Engineer: The target is the addiction module antidote protein HigA, from Pseudomonadota: MKNLEALHPGMVLKTMFLEPLKLSVYRVAKDIHVPQTRLSQIIAGERAITPDTALRLSKYFGLEEIFWLELQAVYDLAKQKALMKEELDAIQPFQPKNL

The starting nanobody, numbered sequentially, is: QVQLAESGGGLVQAGGSLRLSCAASGRNFRIRAMGWFRQAPGKERDFVAGIIVSDGTTYYADSVKGRFTITRDNYKNTLYLQMDSLKPEDTAVYYCKGLVLDLDDYVLYEVWGQGTLVTVSS

The predicted pose of the binder on its target:
Amino acid sequence: MKNLEALHPGMVLKTMFLEPLKLSVYRVAKDIHVPQTRLSQIIAGERAITPDTALRLSKYFGLEEIFWLELQAVYDLAKQKALMKEELDAIQPFQPKNL
Amino acid sequence: QVQLAESGGGLVQAGGSLRLSCAASGRNFRIRAMGWFRQAPGKERDFVAGIIVSDGTTYYADSVKGRFTITRDNYKNTLYLQMDSLKPEDTAVYYCKGLVLDLDDYVLYEVWGQGTLVTVSS
Repeated sequence: MKNLEALHPGMVLKTMFLEPLKLSVYRVAKDIHVPQTRLSQIIAGERAITPDTALRLSKYFGLEEIFWLELQAVYDLAKQKALMKEELDAIQPFQPKNL
Repeated sequence: QVQLAESGGGLVQAGGSLRLSCAASGRNFRIRAMGWFRQAPGKERDFVAGIIVSDGTTYYADSVKGRFTITRDNYKNTLYLQMDSLKPEDTAVYYCKGLVLDLDDYVLYEVWGQGTLVTVSS
């Protein structure tokens, strides 16, 4: 059975990077020069990853620059679709045959 | 609803080698990252090795660096772990983990395989 609850990018940071690599929030925040509370809030799912933070994290972990922003966008879209499903269902797709 | 299936475990003598495989199957998905974890009896599940699909970046636990190699087949959605110079301490159930994007619902999720047992005898 698939669980469709959207995964926050902060949980990816926690479960796929910090925990496996045995890195503390303190150590990472210090190394990328951001306040520790910023990373703590991101990992708790309370704060979005902004472009500034995304670039610092991608540099730190040797990833493509878009990596974290792509995950954030996927999360944001999933949350927004859940909030506005009826509104989206009321939109009729453009009819290309009328061009 | 991606499923991960590990294979290649077994009994091997210390100093020997094994190659584990993890095949991903399902519909309309994209894998973002994959990794290997292991759990010895009575111990917590520990990270072994991981790979980021987009650029091929790899990570290894210190205990396996230089002995284990993680690779992925670009065409088959299959992750491999080549394990060389095996030690009795490497005895564990090995699990595959994936970070998966569902392209039908456009949601990101994590998935685990069922595990495959590796036993290294002295």

Analyst: Every structure and binding outcome here comes from computation rather than experiment.

Engineer: In the model, do K97R and E110K together tighten or loosen the complex?

Analyst: They loosen the predicted complex greatly. In the binder's CDR3, K97 rests against target M16, while E110 touches target L7 and hydrogen-bonds to T15. The candidate has no reliable placement, so its contacts cannot tell us which substitution is responsible.

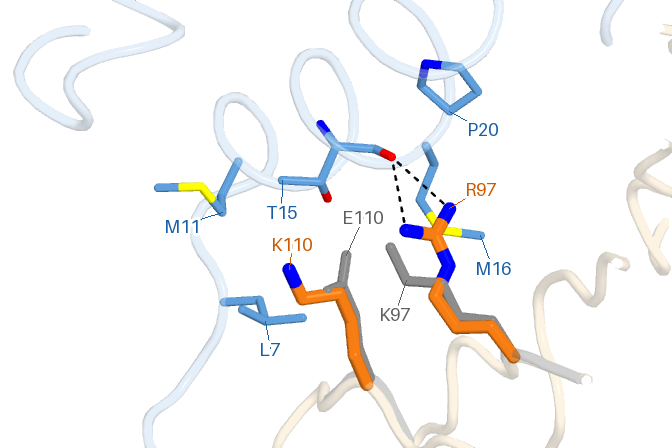
K97R and E110K are shown near target L7, T15 and M16, with old side chains gray, new ones orange and target residues blue. Here and below, any dashes link polar atoms that lie close in one sampled model; the description keeps to bonds found in a majority of the models.

Engineer: Does D102E, in CDR3, weaken or strengthen the grip?

Analyst: Neither; the predicted grip is essentially unchanged. The longer acid loses the salt bridge to target K2, and binder L108 loses its backbone hydrogen bond to target L7. Both seem dispensable, and we keep the starting design.

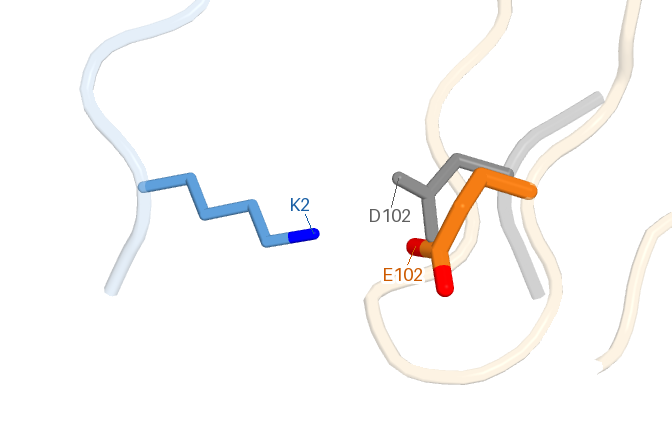
D102E is shown with target K2.

Engineer: Say whether L108I hurts or helps binding.

Analyst: Neither, by prediction. Isoleucine keeps this CDR3 position against target L7 and L71 and adds V74, but loses the backbone bond. New contacts from binder R32 and S54 to target E64 bring no net gain, so it is not kept.

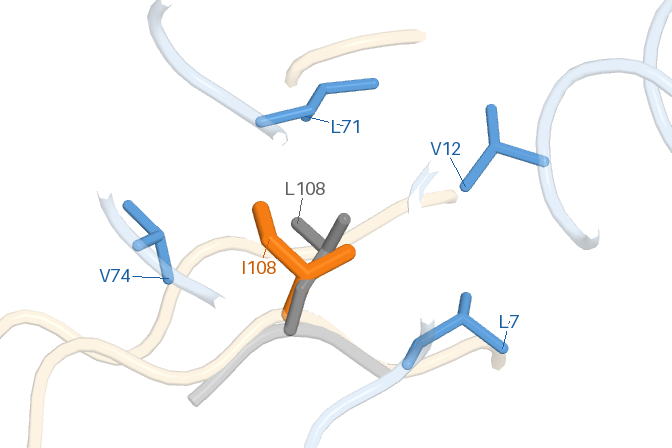
L108I is shown with target L7, L71 and V74.

Engineer: Do R32K and E110W tighten or loosen the complex?

Analyst: Neither; modelled binding stays about level. Lysine preserves CDR1's salt bridge to target E70. Tryptophan trades the bond to target T15 for packing on V12 and M16, while binder K97 leaves M16. Gains and losses may cancel, and the starting design stays.

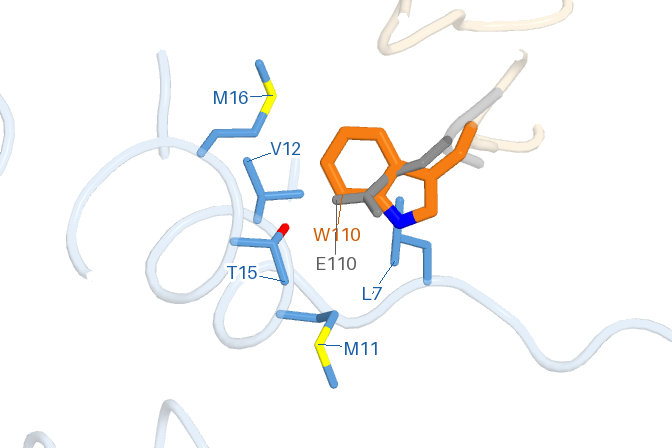
E110W is shown with target L7, V12, T15 and M16.

Engineer: Do L101W and D105Q, both in CDR3, weaken or strengthen the grip?

Analyst: The expected grip is much the same, so neither is kept. Tryptophan lies against target V74 as leucine does. Glutamine gives up links to target K2 and K81 and settles against L4. Binder D102 also releases K2, again suggesting those salt bridges matter little.

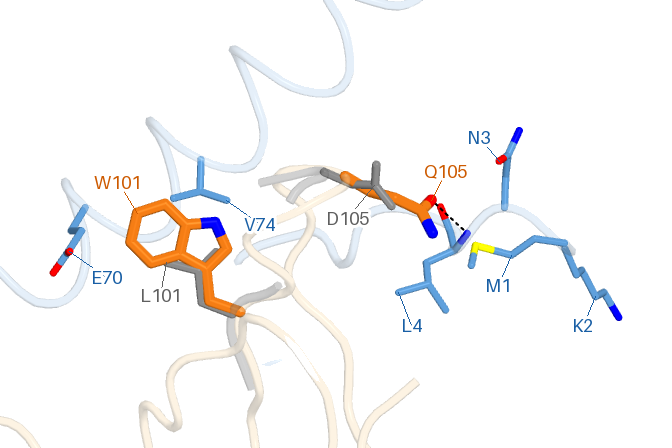
L101W and D105Q are shown with target K2, L4 and V74.

Engineer: Do R32K and V107Y hurt or help?

Analyst: They help predicted binding, and this candidate becomes the running best. K32 retains the bridge to target E70. In CDR3, Y107 only grazes the target, around A6, V74 and A78, much as valine does, and binder D102 loses its bridge to target K2. The contacts don't explain the gain, and neither substitution can claim it alone.

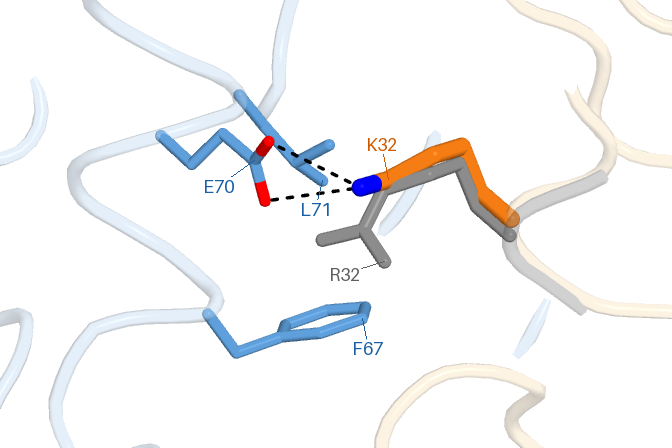
R32K is shown with target F67, E70 and L71.

Engineer: Does L103Y tighten or loosen that complex?

Analyst: It loosens the modelled complex and is dropped. This CDR3 leucine has no lasting target contact, and tyrosine merely brushes target E70. Binder Y107 actually gains hydrogen bonds to the target backbone at L4 and E5, so the contacts leave the decline unexplained.

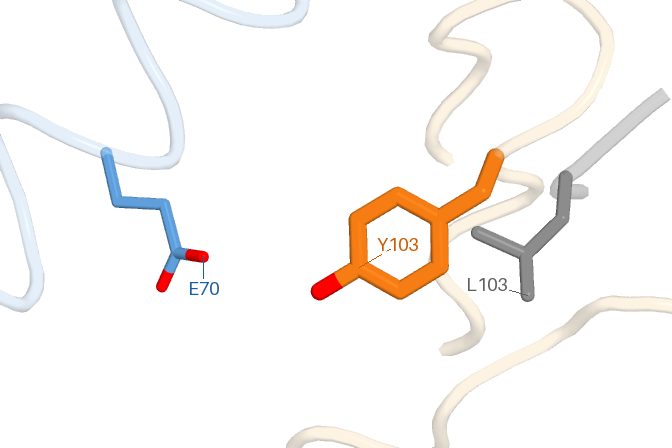
L103Y is shown with target E70.

Engineer: Does D55N, in CDR2, weaken or strengthen the grip?

Analyst: It strengthens the predicted grip, giving a new running best. Aspartate bonds to the backbone of target E64 but sits near that residue's negative charge. Neutral asparagine bonds to the backbone of target G62 instead. Removing the repulsion while retaining a hydrogen bond is the likely benefit.

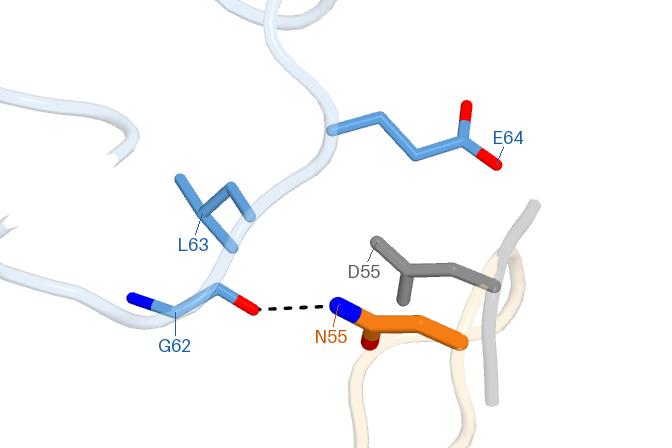
D55N is shown with target G62, L63 and E64.

Engineer: Say whether K97Y hurts or helps.

Analyst: It hurts computed binding, so K97 stays. Tyrosine still meets target M16, but binder F37 comes off target P20 and binder T57 loses its bond to target G62. The rigid ring may nudge the nanobody out of position.

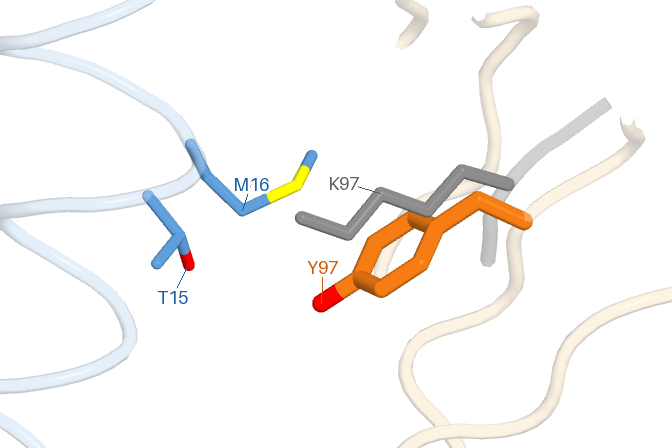
K97Y is shown with target T15 and M16.

Engineer: Does K32Q tighten or loosen the complex?

Analyst: It loosens the predicted complex, and K32 stays. Glutamine cannot form the salt bridge to target E70 and only skims E70 and L71. Since arginine and lysine both form that bridge, positive charge appears to be what counts.

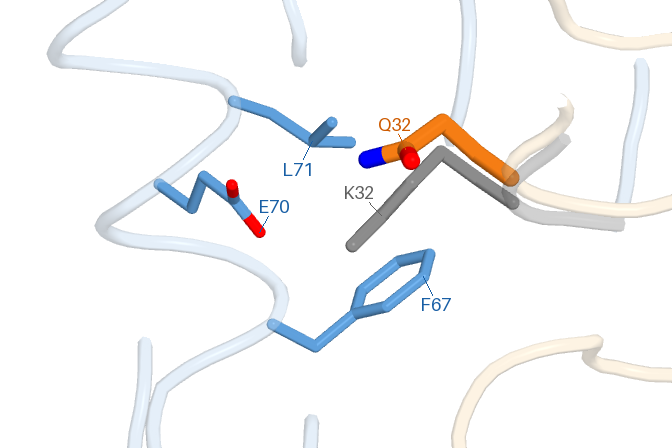
K32Q is shown with target F67, E70 and L71.

Engineer: Do I52L and E110P weaken or strengthen the grip?

Analyst: They weaken the modelled grip sharply and are dropped. In CDR2, leucine contacts target F17 and L63 just as isoleucine does. Proline loses E110's bond to target T15, the bridge E110 makes to K2 in the running best, and most contact with L7. It could also distort the backbone, though the blame cannot be separated.

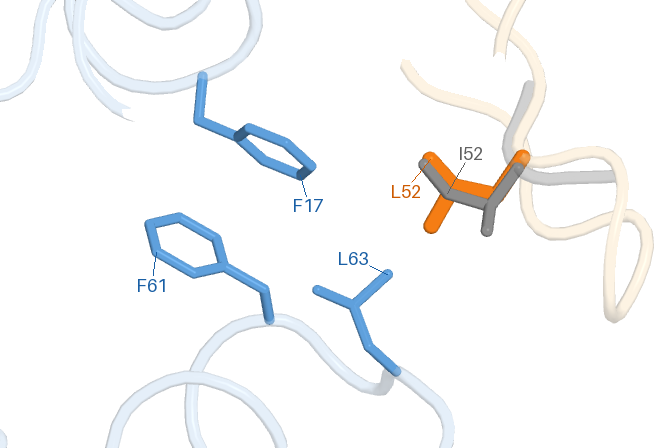
I52L is shown with target F17, F61 and L63.

Engineer: Do D105Y and E110R hurt or help?

Analyst: They hurt expected binding, so the running best stands. Y105 keeps the backbone bond to target K81. R110 keeps target L7 and T15 and adds M16, but loses the bridge to K2. Charge reversal may be the cost, although the tyrosine could contribute.

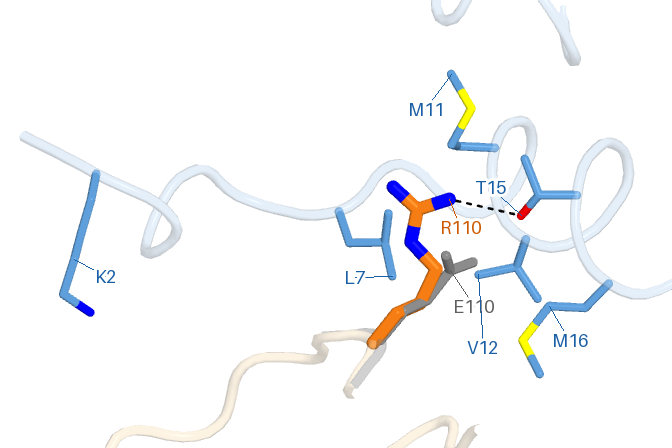
E110R is shown with target K2, L7, T15 and M16.

Engineer: Do K32L and I52Q tighten or loosen the complex?

Analyst: They loosen it greatly in the model and are discarded. L32 forfeits the bridge to target E70 and hardly reaches L71. Q52 shifts from target F17 and L63 to L63 and F67, placing a polar amide on a hydrophobic patch. Both plausibly cost something.

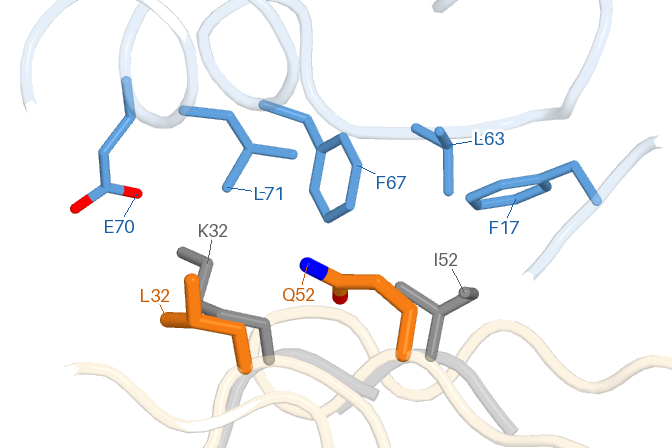
K32L and I52Q are shown with target F17, L63, F67 and E70.

Engineer: Does S54H, in CDR2, weaken or strengthen the grip?

Analyst: It weakens the predicted grip, so serine stays. Serine scarcely meets target E64, whereas histidine packs against it and hydrogen-bonds to it. However, binder T57 loses its bond to target G62, so the larger side chain may displace the loop.

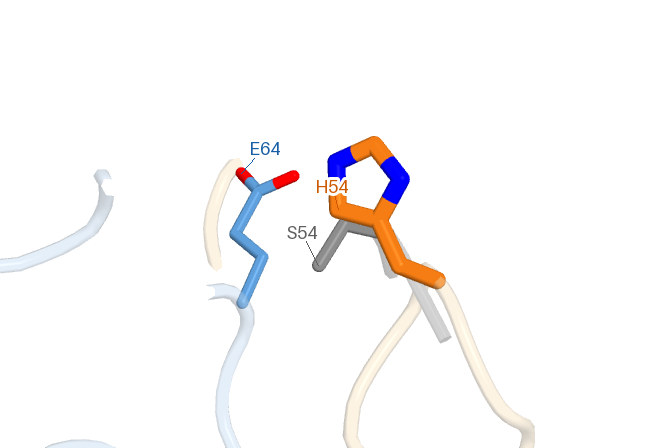
S54H is shown with target E64.

Engineer: Say whether Y59L hurts or helps.

Analyst: It hurts modelled binding and is dropped. This CDR2 tyrosine lies against target L21 and hydrogen-bonds to the backbone of F61. Leucine, shorter and without a hydroxyl, loses both and only brushes target F17, which probably accounts for the decline.

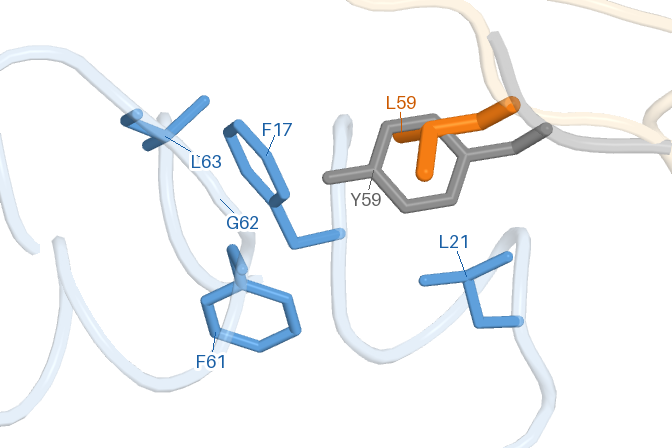
Y59L is shown with target F17, L21 and F61.

Engineer: Does Y106L, in CDR3, tighten or loosen the complex?

Analyst: Neither; the computed complex holds about as well. Tyrosine's packing on target V74 and L77 fades to glancing contact with leucine, so this ring seems to contribute little. The running best is unchanged.

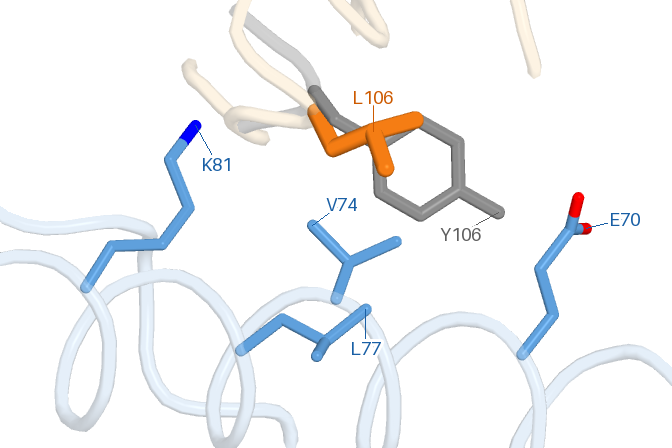
Y106L is shown with target V74 and L77.

Engineer: Does L108F weaken or strengthen the grip?

Analyst: It strengthens the predicted grip and is carried forward. Leucine here touches target L7, L71 and V74; phenylalanine leaves L7 and covers E70, L71 and V74. Binder K32 also gains contact with target L71. The broad ring probably fits this helix face better than leucine or isoleucine.

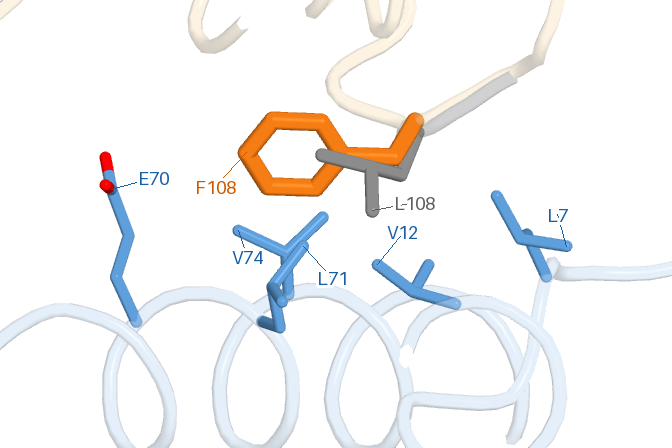
L108F is shown with target L7, E70, L71 and V74.

Engineer: Which design is best overall?

Analyst: That last candidate, which carries R32K, D55N, V107Y and L108F. It has a confidently modelled interface and is predicted to bind far better than the start: QVQLAESGGGLVQAGGSLRLSCAASGRNFRIKAMGWFRQAPGKERDFVAGIIVSNGTTYYADSVKGRFTITRDNYKNTLYLQMDSLKPEDTAVYYCKGLVLDLDDYYFYEVWGQGTLVTVSS

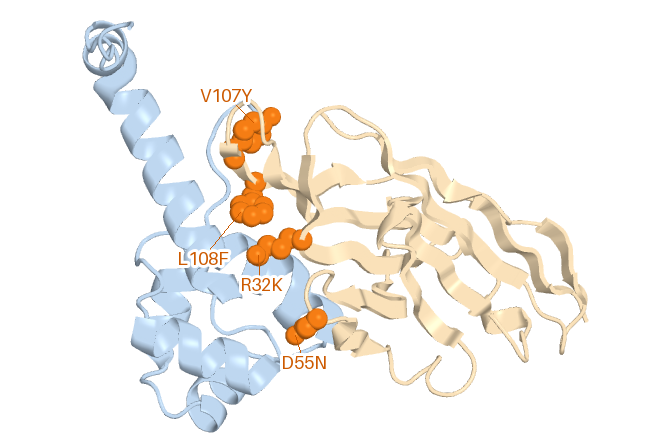
The final complex shows the target pale blue, the binder pale orange and the side chains that differ from the start as orange spheres.

Engineer: What does this target want from a binder?

Analyst: The predictions favor a positive residue at binder position 32 facing target E70, and an aromatic ring at 108 over target L71 and V74. In CDR2, they favor a neutral hydrogen-bonding residue at 55, a small one at 54, and tyrosine at 59, with T57 holding the target backbone at G62. Hydrophobic I52 covers target L63 and F67, framework F37 and F47 cover target P20, and K97 and E110 meet the helix bearing target T15 and M16. Tyrosine at 107 is favored only as part of a pair with K32.

They disfavor removing the charge at 32, putting an acid at 55 beside target E64, and placing tyrosine at 97 or 103. Proline or positive residues at 110 and replacements for I52 also fare poorly, though only in paired substitutions. Extra contacts alone are no guide, especially when the bond from binder T57 to target G62 is lost along the way.